Mutational analysis of a minibinder against a hemerythrin-like protein

A cysteine on a helical face marked the site studied here, on a hemerythrin-like metal-binding domain-containing protein from Lachnospiraceae. The starting design, a 69-residue minibinder, met this face with its second and third helices. The structures and binding outcomes were all computed, with no experimental measurement behind them.

Target sequence: MFDFKFDWCKEMECGVPAIDDQHQILFHIGREMEQLIMHGCQNATTKELLDIVCELREYTSYHFYTEEDLMLKYNYPETDQHKQSHAVFRASIIDIDLPRLGKHPEEMVPQIKDHLQDFLFNHVMVEDQALGRYLVSSMKE

Starting binder sequence: QEPSDEELDEEIRDLFRAGGLERIDPDDVEDLIELLAYFTELEEGKSLSVQARRFRRFRRILDELIERR

The two are predicted to dock like this:
């Protein structure tokens, strides 16, 4: 039985619908990688591999933009730290060895999946929970 | 000053043209990955919103060029 890690649950919600919706999209991208691994990454087409990379870069950039725009709008006190966390993860996505992904997807897809998993669970459960509490409070005022 | 979607599309189509990839064989793995790597390098300095839009437009144009086969 395959051990799926990207299972969204309500307890992960931070209370800001746009952020919560985008977290679910990022979990879906992780699940797509899990499904490639389950079915054998060597069976993935080039298009499937490129789509994973493009989706990951598109949606992480979109998600970070959404959060950073809200942090600026509501003067979030921890904006600089939160943006630095975004920048660190984004640099690692840029560093993905694309030639190696094409030649050895059975090695690279699990590594990319594990990296996204580590980021999302740590970032979502700590930093975005704190951001969500602040935003919800600020929007009521 | 963010580029329009039309400006992004022209940049992307120019990259495919310059790479000789106006007609895409989906089995042409190394050329496509190399183009994506080059496209990624041009990303430095762009805002997060532009980066997101660039990758969305890249995916659409790639799909279009593959579907012409």

Each candidate was made from, and compared with, the best design so far, called the template. Target residues are marked as such, and all other positions belong to the binder.

(1) The first candidate combined L to S at position 48 with R to G at position 59, both in helix 3. L48 had rested against target S61, F64, Y65 and R90, while R59 had touched target C54 and formed a salt bridge with target E55. Predicted affinity decreased sharply relative to the template. No reliable bound arrangement emerged. Lost hydrophobic contact, lost charge pairing and the poor helix propensity of glycine could each have contributed.

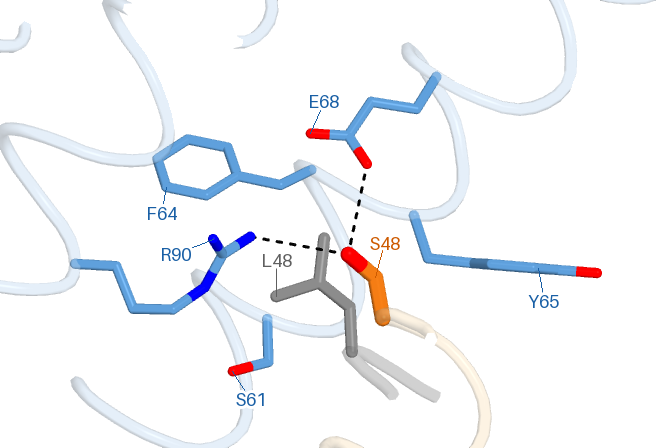
L to S at position 48, with the old side chain gray, the new one orange, and target S61, F64, Y65, E68 and R90 blue. The close-ups each come from a single predicted structure, whose polar contacts are dashed; the text goes by what most predictions agree on, which may be fewer bonds.

(2) In helix 2, I to L at position 33 was paired with E to S at position 43. I33 had contacted target L98 and P99, and E43 had formed salt bridges with target R57 and R90. The pair was predicted to improve binding greatly and entered the template. L33 lay against target L50 and L98, while S43 made no lasting contact. The P26 backbone gained a hydrogen bond to target T46, T40 reached target I94, and F55 left target C54. Leucine may have fitted the hydrophobic patch better, but neither mutation was tested alone.

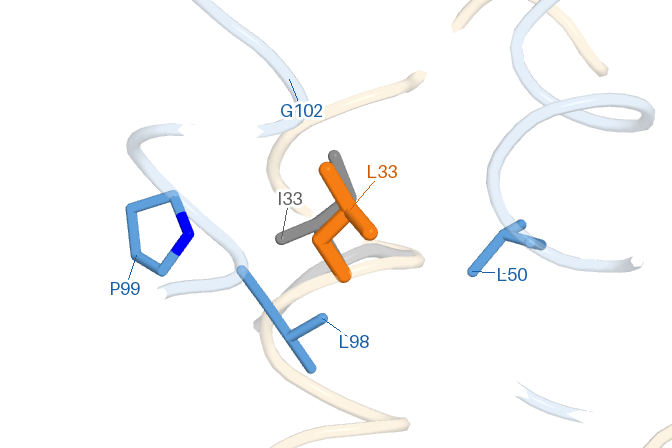
I to L at position 33, with target L50, L98, P99 and G102.

(3) R to N at position 59 replaced an arginine that now touched target D51, C54 and E55, forming a salt bridge with the last. Binding was expected to be greatly diminished. The binder could not be placed with confidence, plausibly because short, neutral asparagine lacked the reach and charge to engage this acidic patch.

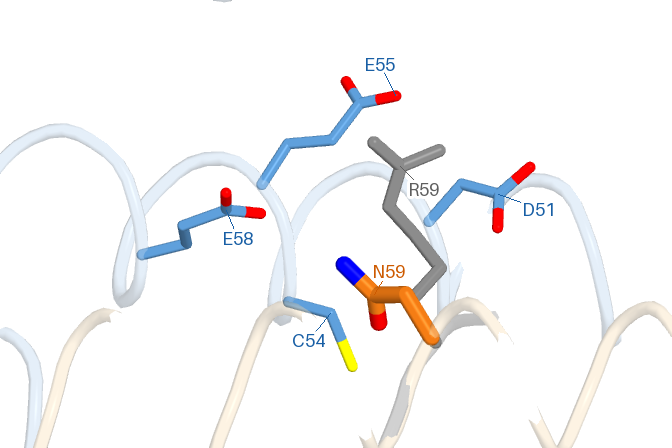
R to N at position 59, with target D51, C54, E55 and E58.

(4) S to L at position 49 changed a helix 3 residue that touched target Y65. The candidate was predicted to be affinity-enhancing and became the template. Binder L49 contacted both target Y62 and Y65, suggesting that a larger nonpolar side chain covered these aromatic rings better than serine had.

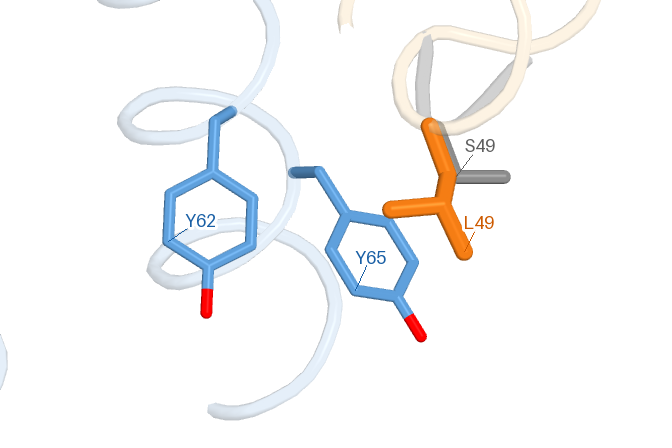
S to L at position 49, beside target Y62 and Y65.

(5) A to W at position 52 altered a helix 3 residue lying against target E58, S61 and Y62. The mutation was computed to be highly unfavorable for binding. No dependable complex was obtained, probably because an indole ring could not fit where a methyl group had let the helices approach closely.

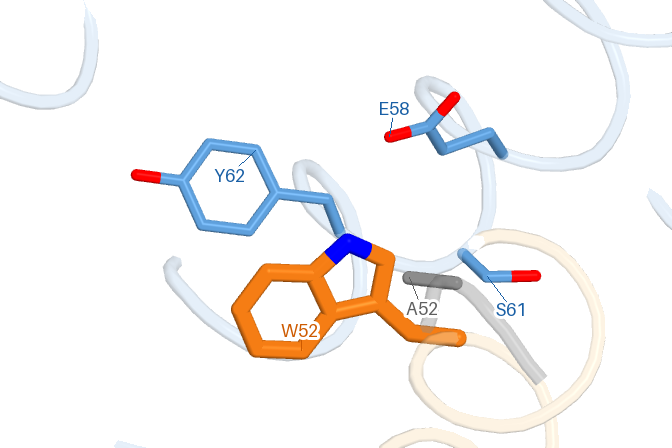
A to W at position 52, with target E58, S61 and Y62.

(6) F to L at position 55, in helix 3, replaced a ring resting on target R57 and E58. Modelled affinity fell far below that of the template. Leucine kept both partners, while L48 gained contact with target R90 and R59 lost target D51. These contacts did not explain the size of the drop, although a flat ring may have covered the two long target side chains better.

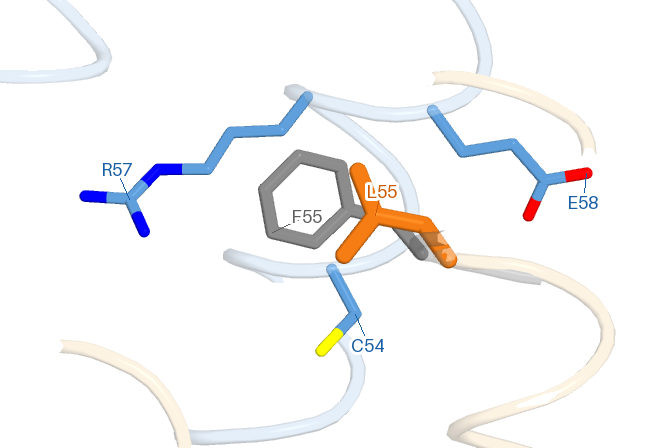
F to L at position 55, with target C54, R57 and E58.

(7) L to I at position 36 changed a helix 2 residue seated among target L50, V53, C54 and L98. According to the prediction, this impaired binding severely. I36 no longer reached target V53. A52 also lost target E58 and R59 lost target D51, while L48 gained target R90. Branching nearer the backbone probably suited this hydrophobic patch less well.

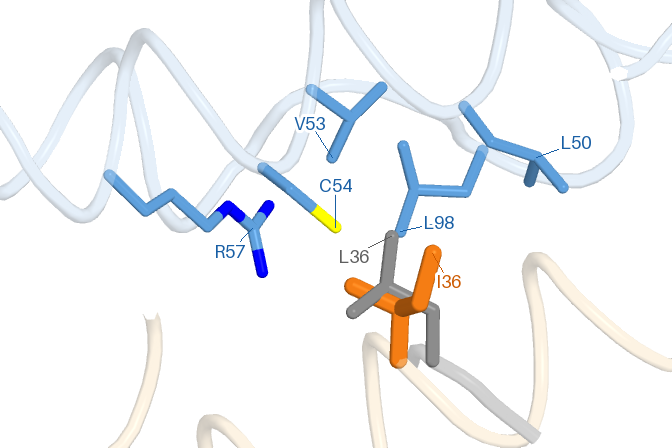
L to I at position 36, among target L50, V53, C54, R57 and L98.

(8) F to V at position 58 replaced a helix 3 ring that only grazed target C54. The calculation pointed to much diminished binding. V58 had no persistent target contact, L36 lost target L50 and A52 lost target E58, although L48 gained target R90. The ring may have mattered chiefly by bracing the binder's own helices.

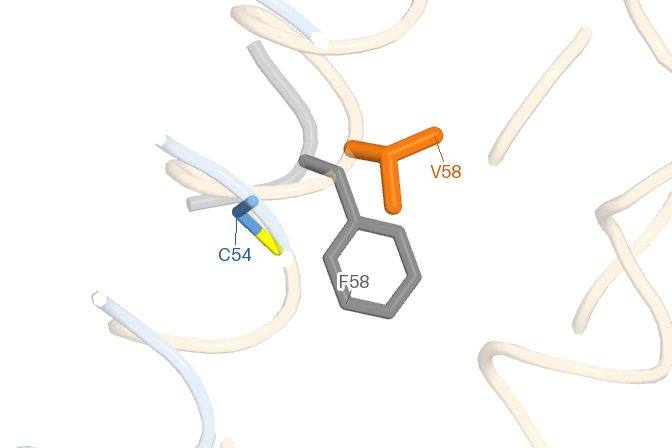
F to V at position 58, near target C54.

(9) I to E at position 66, near the end of helix 3, changed a residue in marginal contact with target K47. The candidate was classed in the prediction as affinity-enhancing and was carried forward. E66 settled against that lysine, I24 gained target T46 and K47, and L33 gained target L101, while A52 lost target E58 and R59 lost target D51. Complementary charge may have helped, although no salt bridge from E66 appeared.

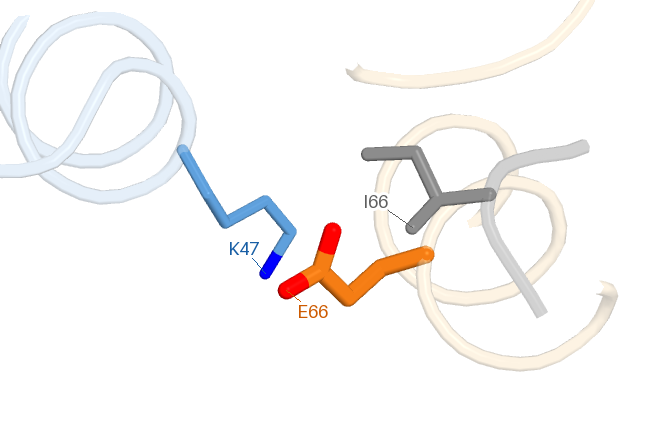
I to E at position 66, beside target K47.

(10) Two loop mutations came together, I to Q at position 24 and E to I at position 44. I24 had lain against target T46 and K47, whereas E44 had only brushed target I94. The combination was predicted to be strongly unfavorable for binding. The binder's placement became uncertain. Loss of nonpolar contact at position 24 was a possible cause, but the two effects could not be separated.

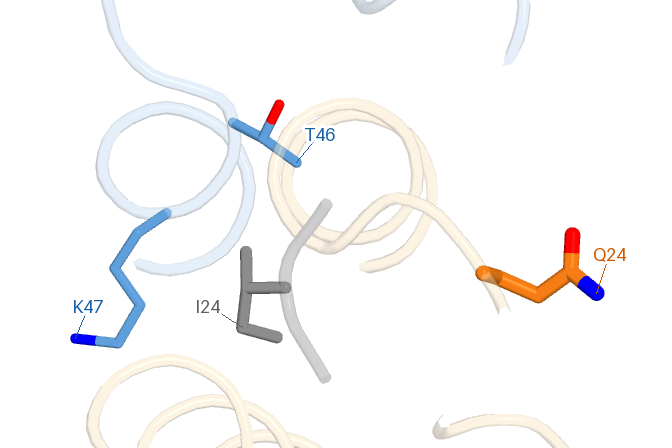
I to Q at position 24, with the candidate laid onto the template's pose beside target T46 and K47.

(11) V to L at position 29 lengthened a helix 2 side chain that touched target T46. With the template as reference, computed affinity decreased steeply. L29 kept target T46 and added target G102. Elsewhere L33 gained target P99, F55 gained target I94, and R59 formed a salt bridge with target D51. However, I24 left target T46 and K47, and L33 left target L50, so the extra bulk may have shifted the binder out of a better fit.

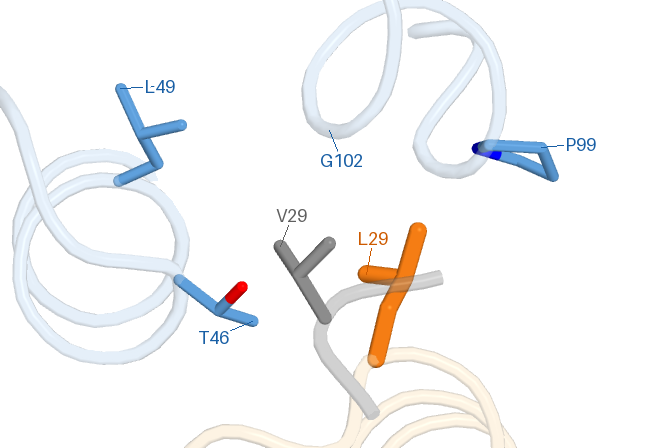
V to L at position 29, with target T46, L49, P99 and G102.

(12) L to G at position 32 removed a helix 2 side chain that lay against target L50. The prediction indicated that this probably impaired binding. G32 scarcely reached that leucine, I24 lost target K47, and T40 lost its packing against target R57. New backbone hydrogen bonds from D25 and V29 to target T46, and a V29 contact with target G102, apparently did not offset reduced burial and a more flexible helix.

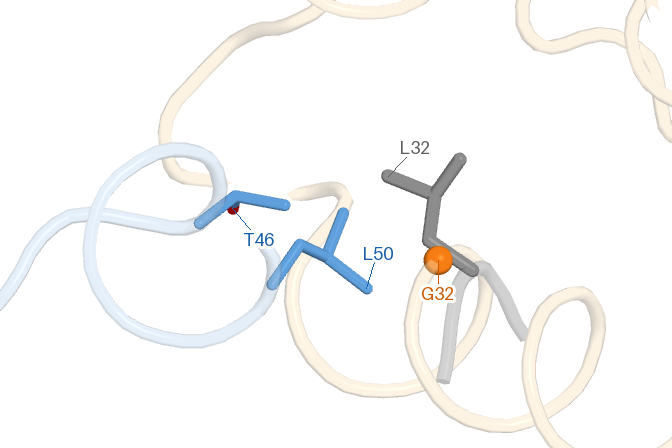
L to G at position 32, with target T46 and L50.

(13) E to M at position 30 changed a helix 2 residue in contact with target K103. Diminished binding was expected for this candidate. M30 spread over target P99, G102 and K103, but I24 lost target T46 and K47, and L33 lost target L101. Those losses, or the removal of negative charge beside a lysine, may have outweighed the added contact.

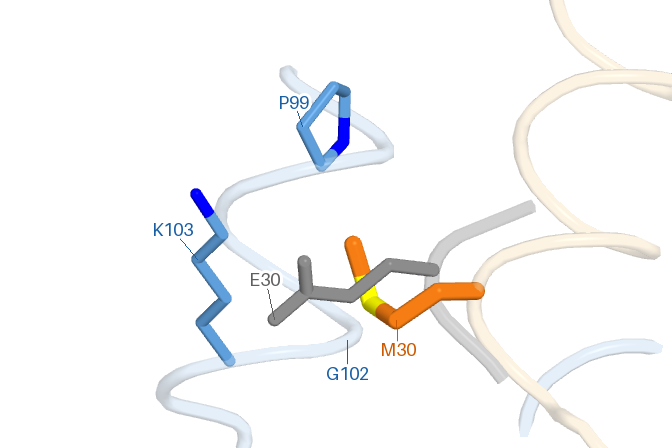
E to M at position 30, with target P99, G102 and K103.

(14) A to L at position 52 replaced the alanine that now sat against target S61 and Y62. The mutation was modelled as very unfavorable for binding. As with tryptophan, no well-defined complex resulted, suggesting that even a medium-sized side chain exceeded the available space.

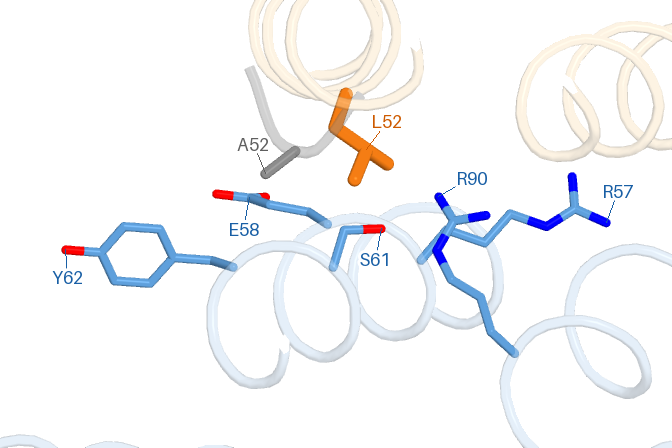
A to L at position 52, with the candidate laid onto the template's pose among target R57, E58, S61, Y62 and R90.

(15) F to H at position 55 exchanged the ring on target R57 and E58 for an imidazole. Predicted affinity dropped markedly against the template. The binder found no trustworthy position on the target. Taken with the leucine result, this suggested a need for a large nonpolar ring, since neither aromaticity nor hydrophobicity alone sufficed.

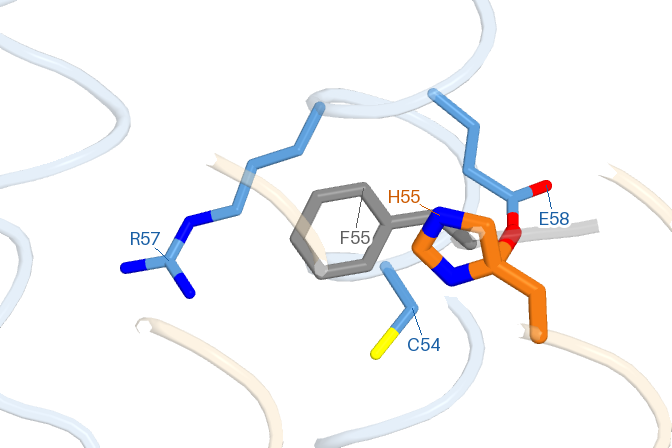
F to H at position 55, with target C54, R57 and E58.

(16) I to L at position 24 was combined with F to L at position 55. I24 had touched target T46 and K47, and F55 had touched target R57 and E58. The pair was computed to impair binding greatly. L55 retained its partners, but L24 had no stable contact. L33 traded target L50 and L101 for target P99, and L36 lost target L50, while A52 gained target E58 and F58 gained target L50. Because L55 alone had already fared very poorly, the effect of L24 remained unresolved.

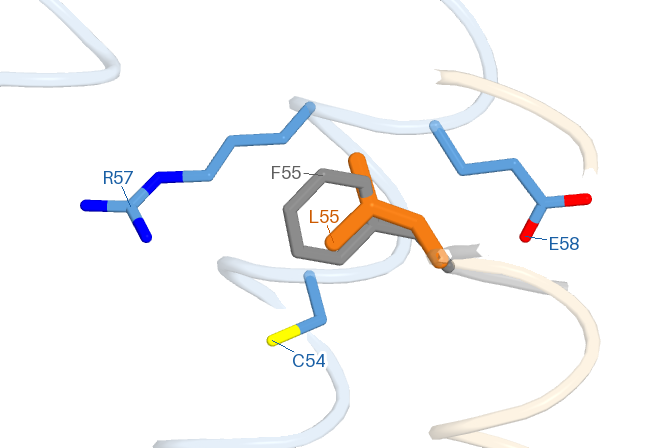
F to L at position 55, shown with target C54, R57 and E58.

(17) E to L at position 44 changed the loop residue in faint contact with target I94. The mutation was predicted to make essentially no difference to binding, and the template was retained. L44 made fuller contact with target I94, but L36 lost target L50 and L48 lost target R90, so the changes may have cancelled.

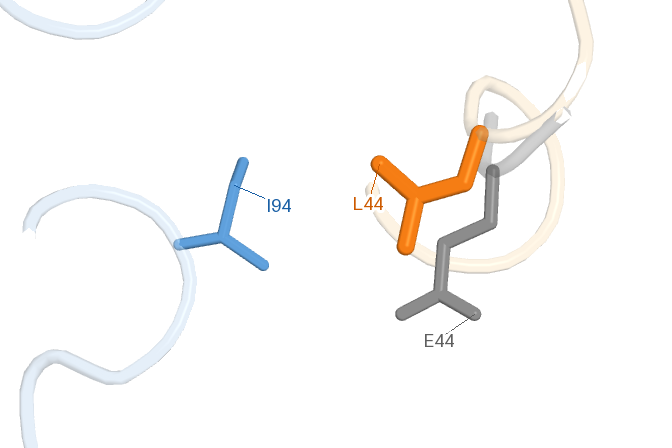
E to L at position 44, beside target I94.

(18) L to I at position 36 was tested again, now on the template carrying E66, where L36 still contacted target L50, V53, C54 and L98. The expected binding was diminished. I36 again failed to reach target V53, and L62 lost target K47. The repeat supported the inference that side-chain shape mattered here as well as hydrophobicity.

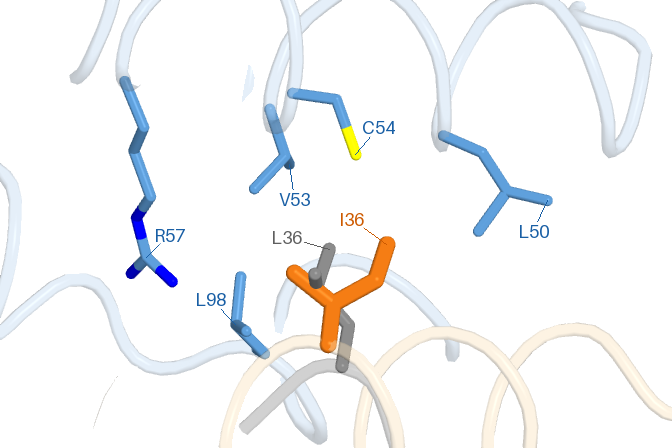
L to I at position 36, with target L50, V53, C54, R57 and L98.

The best design overall was candidate 9, which carried I to L at position 33, E to S at position 43, S to L at position 49 and I to E at position 66. Its interface was modelled with confidence, and its predicted binding was far better than that of the starting design.

Final binder sequence: QEPSDEELDEEIRDLFRAGGLERIDPDDVEDLLELLAYFTELSEGKSLLVQARRFRRFRRILDELEERR

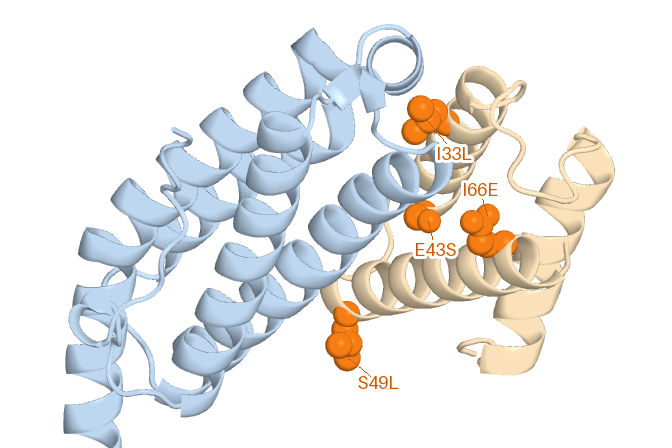
The whole final complex, with the target pale blue, the binder pale orange and the side chains that differ from the start as orange spheres.

Overall, the predictions favored leucines at positions 32, 33 and 36 over the hydrophobic patch of target L50, V53, C54 and L98, although L33 was gained only together with S43. Leucines at positions 48 and 49 suited the aromatic patch of target Y62, F64 and Y65. Along helix 3, the favored residues were a small alanine at 52, phenylalanine at 55 against target R57 and E58, phenylalanine at 58, and a long, positive arginine at 59 facing target E55. At the edges, glutamates at 30 and 66 were preferred beside target K103 and K47, position 44 tolerated leucine, and the salt bridges of E43 appeared dispensable alongside L33. The predictions argued against adding bulk at 29 or 52, placing isoleucine at 36, or shrinking the side chains at 32, 55, 58 or 59, and they did not reward new contacts that came at the expense of packing around target T46, K47 and L50.